# Nanobody design against a bacterial DUF971 protein

The target is a bacterial DUF971 domain-containing protein, and the chain used here may be just one domain of it. The binder is a 119-residue nanobody (VHH).

Target sequence: MVTLPTGFELAPQARELILTWTDGEVTRHDYTELRRLCPCANCEIERDKVRQSMGLRIISGTRPHPAAPLLLKVEPVGRYALRFEWEDGHSAGIYPFAFLREHRLE

Starting nanobody: QVKLQESGGGLVQPGGSLRLSCASSVPIYTHFYNGWYRQAPGKQRELVAGIYMDGFTVYADSVKGRFTISRDDAKNTVFLQMNSLTTEDTAVYYCNAGIDRGGRVENYWGQGTQVTVSS

The site covers the target's N-terminal residues and first strand, Met1 to Leu10, along with Thr20, Thr22, the strand and loop from Val74 to Leu82, and helical Phe97. Numbering is sequential along each chain and follows no antibody scheme.

All structures and effects here come from computational prediction, and none is measured. Each mutant is built on the best design so far, the incumbent, and compared with it.

## 1. Y52T + V105H

With Y52T + V105H, binding drops sharply, per the model. In the starting design, CDR2 Tyr52 rests on target Leu4 and hydrogen-bonds to the Pro5 backbone. CDR3 Val105 lies against target Gly7 and Phe8, pairing backbones with the latter. The mutant has no reliable pose. Threonine may be too short and histidine too bulky, but their effects cannot be separated.

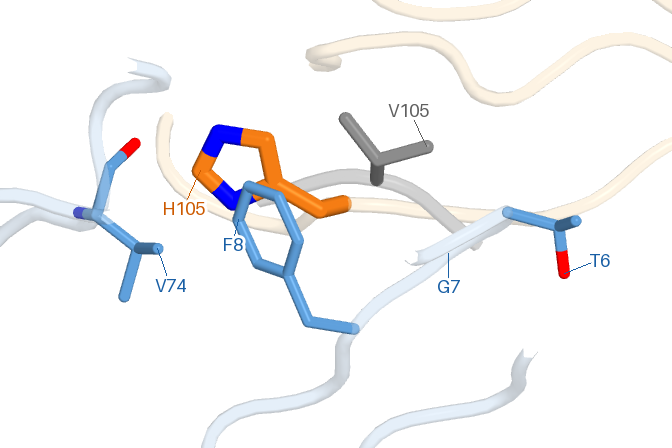
V105H beside target Thr6, Gly7, Phe8 and Val74, with the old side chain gray, the new one orange and target residues blue. Each close-up shows one of several predicted models, with close polar atoms joined by dashes; the discussion ignores those that don't recur across predictions.

## 2. V58P + G103Y

In the presence of V58P + G103Y, predicted binding appears enhanced. CDR2 Val58 only grazes target Leu4, whereas proline settles against both Leu4 and Tyr80. In CDR3, Gly103 brushes target Phe8, while Tyr103 forms a backbone-to-backbone hydrogen bond with Leu10.

Binder Asp54 also gains target Pro76 and a hydrogen bond to the Gly78 backbone, and binder Phe56 reaches Tyr80, although binder Asn107 loses its bond to Thr20. Either edit could help by stiffening its loop. Both are carried forward.

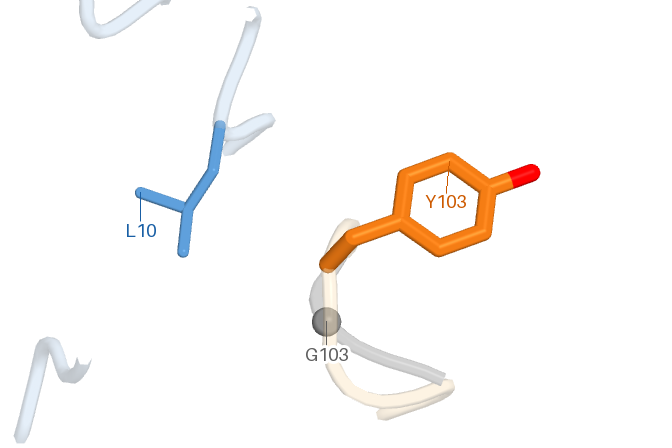
G103Y near target Leu10, with the old binder laid onto the new pose.

## 3. Y103E

For the Y103E variant, we'd expect binding on par with the incumbent's. Glutamate keeps the same backbone bond to target Leu10, which suggests that the main chain matters more here than the aromatic ring. Tyr103 stays.

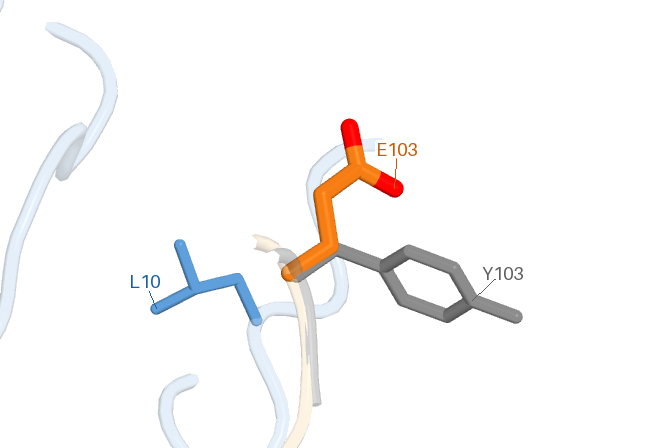
Y103E next to target Leu10.

## 4. F56I + R104T

The predicted affinity conferred by F56I + R104T trails the incumbent's by a wide margin. Binder Phe56 lies against target Arg79 and Tyr80, and binder Arg104 against Glu9. The model cannot place the mutant with confidence. Losing a flat ring beside the arginine and tyrosine could be costly, as could losing a positive charge near the glutamate.

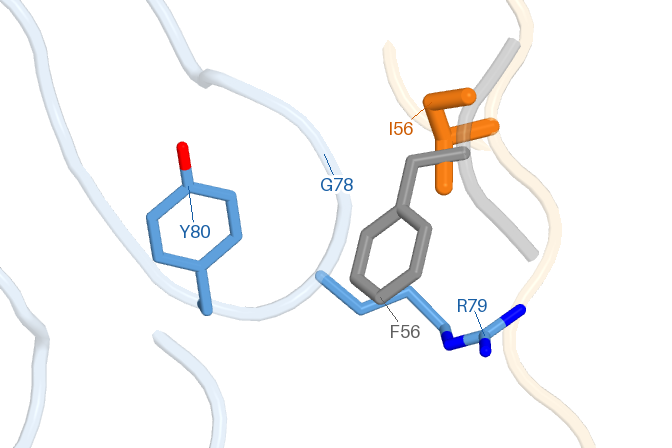
F56I with target Gly78, Arg79 and Tyr80.

## 5. G102M + V105Y

With G102M + V105Y, modelled binding falls steeply. Binder Gly102 sits at the fringe of target Phe8 and Leu10, and Val105 lies close along the strand. No dependable pose emerges. Tyrosine may crowd that strand, or the CDR3 turn may need glycine's flexibility.

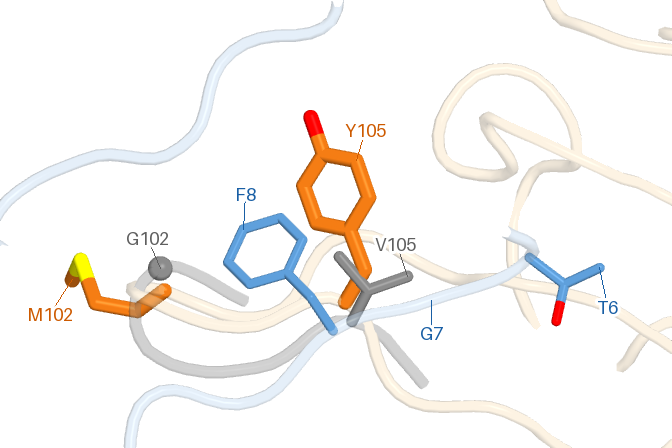
V105Y and G102M, shown with target Thr6, Gly7 and Phe8.

## 6. F56Q + N96T

In the presence of F56Q + N96T, predicted binding appears greatly diminished. Binder Gln56 touches target Gly78, giving up phenylalanine's contacts with Arg79 and Tyr80. Binder position 96 has no steady target contact with either side chain. The lost ring is the more visible explanation, though N96T could act through the shape of CDR3.

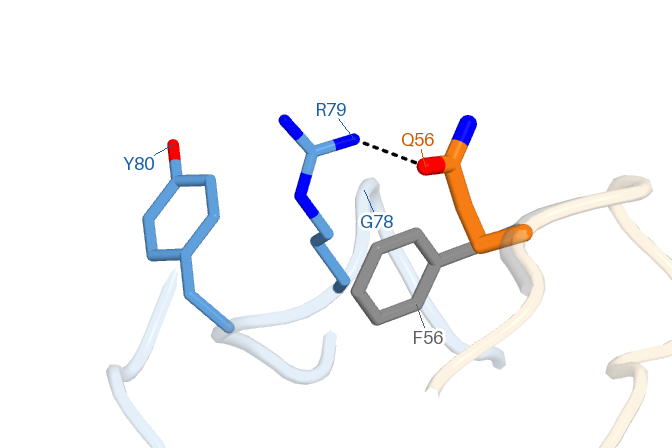
F56Q beside target Gly78, Arg79 and Tyr80.

## 7. Y33T + Y103I

For Y33T + Y103I, we'd expect much weaker binding than the incumbent's. CDR1 Tyr33 covers target Thr6, and binder Tyr103 pairs with the Leu10 backbone. The mutant's placement is uncertain. Since position 103 accepts glutamate, the missing ring at 33 is a reasonable suspect, but branched isoleucine might also disturb CDR3.

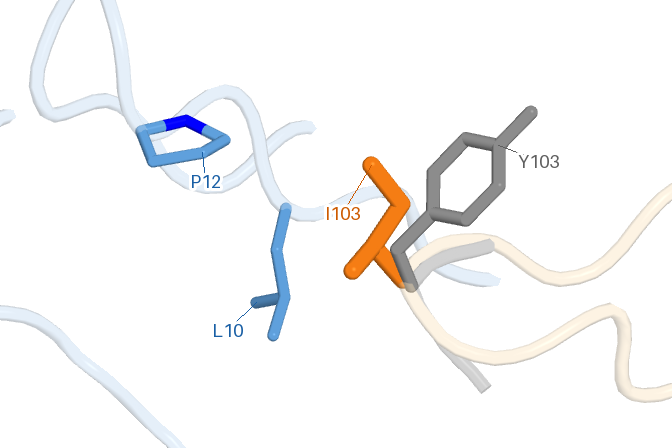
Y103I near target Leu10 and Pro12.

## 8. F32R + M53L

The computed affinity of F32R + M53L falls far short of the incumbent's. CDR1 Phe32 nestles among target Thr6, Gly7, Phe8 and Pro76, and CDR2 Met53 also leans on Pro76. The model finds no convincing complex. A charged arginine seems poorly suited to this largely nonpolar patch, although leucine's branching may contribute.

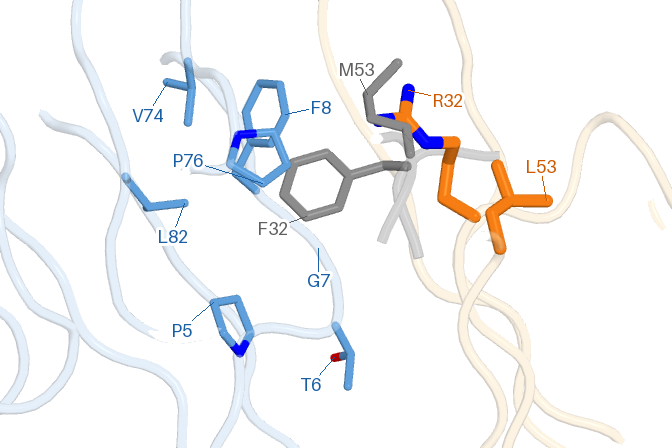
F32R and M53L with the target patch around Pro5, Phe8, Pro76 and Leu82.

## 9. F32W

With F32W, binding rises, per the model. Tryptophan keeps phenylalanine's contacts with target Thr6, Gly7, Phe8 and Pro76 and extends to Pro5 and Leu82. It also hydrogen-bonds to the backbone of target Val74. The larger indole probably fills the hollow more completely, and its NH supplies a donor that phenylalanine lacks. Trp32 joins Pro58 and Tyr103 in the incumbent.

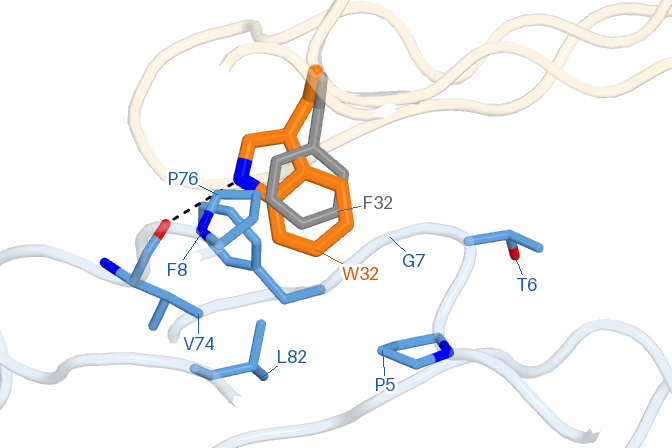
F32W among target Pro5, Thr6, Gly7, Phe8, Val74, Pro76 and Leu82.

## 10. V105L

In the presence of V105L, predicted binding appears much diminished. Leucine retains valine's contacts with target Gly7 and Phe8, including the backbone bond. However, binder Trp32 loses its hold on target Pro5, Thr6 and Gly7. The longer side chain may unseat the tryptophan, which shares this stretch of the target. A tight size limit at 105 would also fit the histidine and tyrosine mutants.

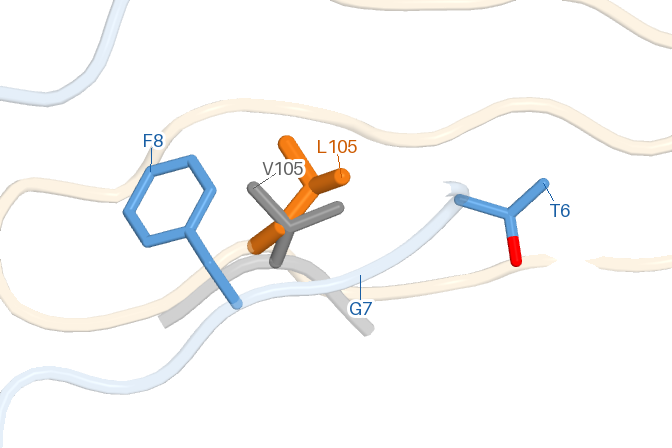
V105L against target Thr6, Gly7 and Phe8.

## 11. Y33F

For the Y33F variant, we'd expect binding about equal to the incumbent's. The ring still covers target Thr6, so the hydroxyl looks dispensable. Binder Asn107 loses its hydrogen bond to the Thr6 backbone at no apparent cost. The incumbent keeps Tyr33.

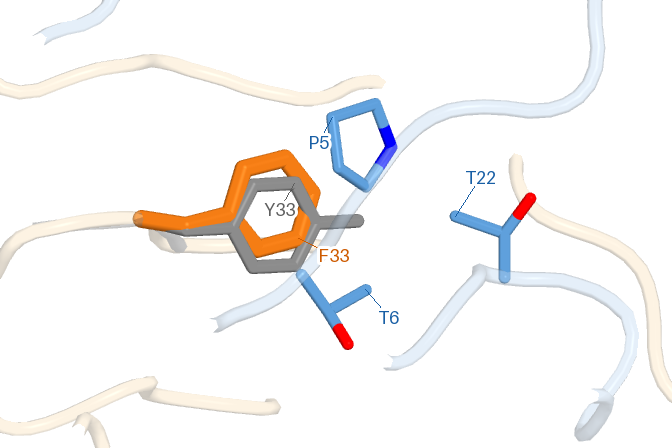
Y33F with target Pro5, Thr6 and Thr22.

## 12. Y52F + D54L

The affinity predicted for Y52F + D54L lies well below the incumbent's. Binder Tyr52 bonds to the target's Pro5 backbone and by now contacts Pro76 and Phe97. Phenylalanine lacks the hydroxyl and sits against Leu4 and Pro5 instead. Binder Leu54 only skims target Pro76 to Gly78, without aspartate's bond to the Gly78 backbone.

Binder Trp32 also trades its Val74 bond for one to Pro5, and new contacts near the target's N-terminus do not compensate. The polar groups at 52 and 54 plausibly hold CDR2 in register, though their shares are unresolved.

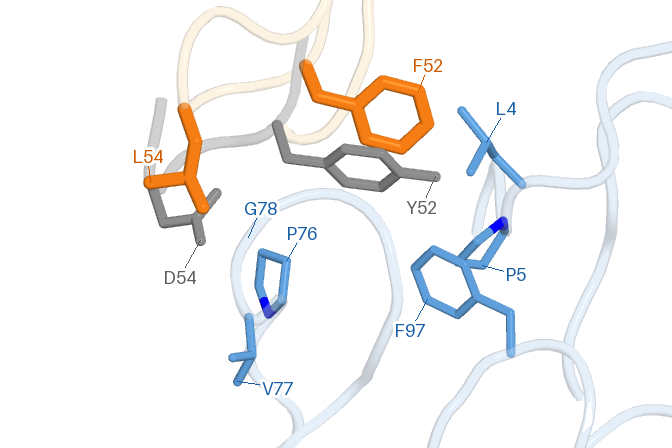
Y52F and D54L with target Leu4, Pro5, Pro76, Gly78 and Phe97.

## 13. W32Y

With W32Y, modelled binding drops heavily. Tyrosine keeps only target Phe8 and Pro76 from tryptophan's footprint and loses the Val74 bond. The pose shifts: binder Tyr33 and Tyr37 engage target Thr22, while binder Tyr52 leaves Pro76 and Phe97 for Leu4. An aromatic ring alone seems insufficient, and the indole's size and donor placement probably both matter.

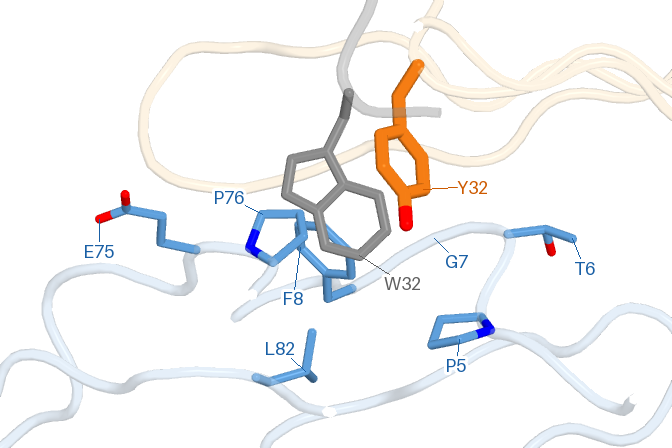
W32Y near target Pro5, Phe8, Pro76 and Leu82.

## 14. Y52F + G98N

In the presence of Y52F + G98N, computed binding appears severely diminished, and no trustworthy pose is found. Binder position 52 again loses the hydroxyl that can bond to the target's Pro5 backbone. CDR3 Gly98, which just reaches target Thr6, may have no room for a side chain. Both Y52F mutants fare poorly, but each carries a second edit.

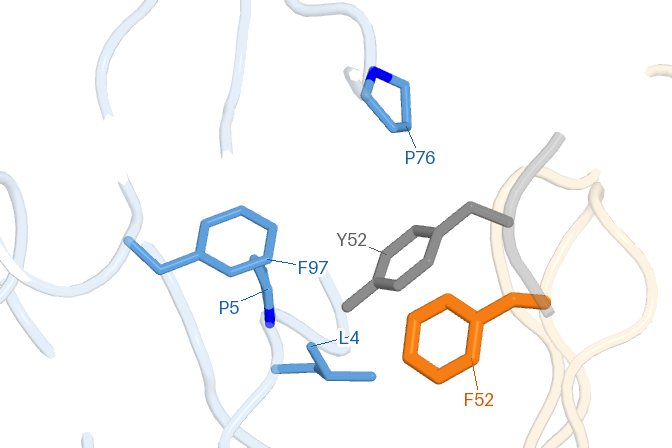
Y52F beside target Leu4, Pro5, Pro76 and Phe97.

## 15. D54W + F56Y

For D54W + F56Y, we'd expect binding far weaker than the incumbent's. Binder Trp54 still touches target Pro76 but makes no bond to Gly78. Binder Tyr56 keeps Arg79 and exchanges Tyr80 for Leu4. Meanwhile, binder Trp32 loses target Val74, Pro76 and Leu82. Extra bulk in CDR2 may lever the anchor out of its hollow.

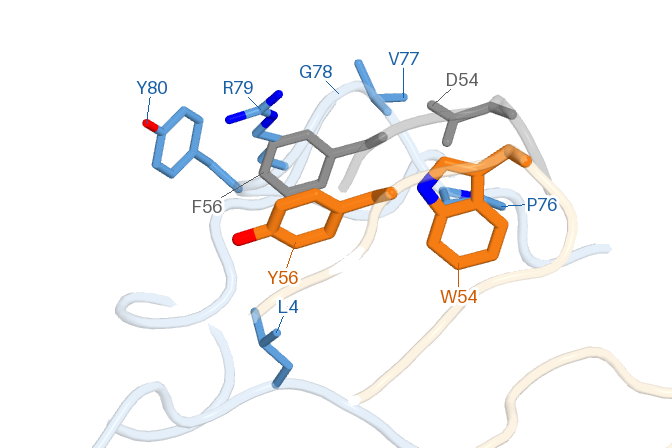
F56Y and D54W with target Leu4, Pro76, Gly78, Arg79 and Tyr80.

## 16. Y33F + D54N

The predicted affinity conferred by Y33F + D54N exceeds the incumbent's. Binder Phe33 covers target Thr6, and binder Asn107 again loses its bond there. Binder Asn54 keeps aspartate's contact with target Pro76 and its bond to the Gly78 backbone.

Y33F alone is neutral on the same incumbent, so D54N probably supplies the gain, alone or in concert with it. The contacts do not show why. A neutral amide may be easier to bury than a carboxylate. Both edits are kept.

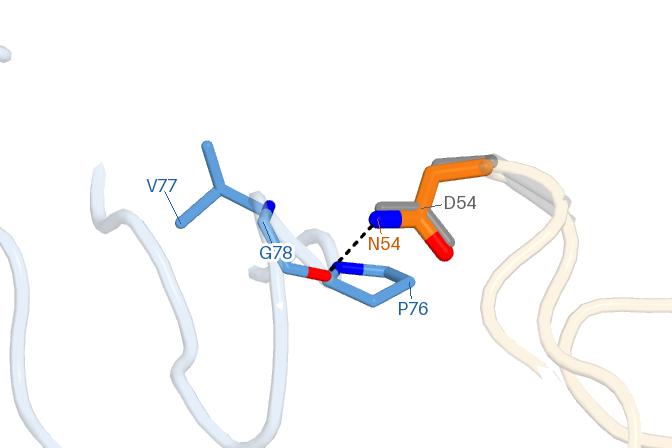
D54N beside target Pro76, Val77 and Gly78.

## What the predictions favor

Mutant 16 is the best design overall, carrying F32W + Y33F + D54N + V58P + G103Y. It is predicted to bind far better than the starting nanobody, and its interface is modelled with confidence.

Final sequence: QVKLQESGGGLVQPGGSLRLSCASSVPIYTHWFNGWYRQAPGKQRELVAGIYMNGFTPYADSVKGRFTISRDDAKNTVFLQMNSLTTEDTAVYYCNAGIDRGYRVENYWGQGTQVTVSS

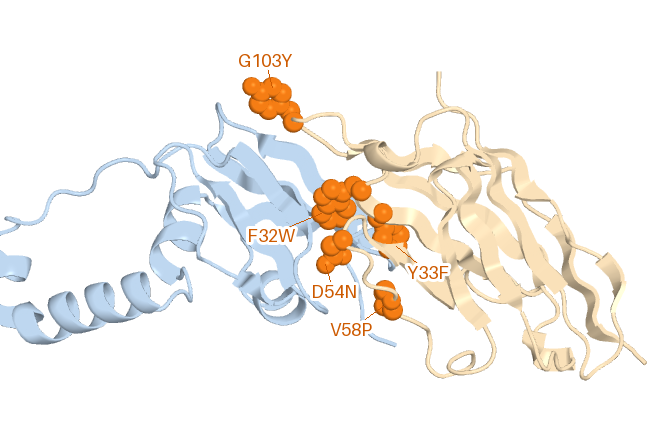
The final complex, with the target pale blue, the binder pale orange and side chains that differ from the start as orange spheres.

The clearest preferences are for tryptophan at binder position 32, filling the hollow by target Phe8, Pro76 and Leu82 and bonding to Val74, and for compact valine at 105 along the target's first strand. Position 33 takes either tyrosine or phenylalanine over target Thr6. Position 103 pairs with the Leu10 backbone as either tyrosine or glutamate.

In CDR2, the evidence comes from paired edits. It favors Tyr52 for its bond to target Pro5, a small, neutral, polar residue at 54 facing Gly78, Phe56 against Arg79 and Tyr80, and Pro58 against Leu4 and Tyr80.

The predictions argue against a smaller or charged residue at 32 and against enlarging 105. More tentatively, they disfavor large hydrophobic residues at 54, replacing Phe56, and removing the hydroxyl of Tyr52.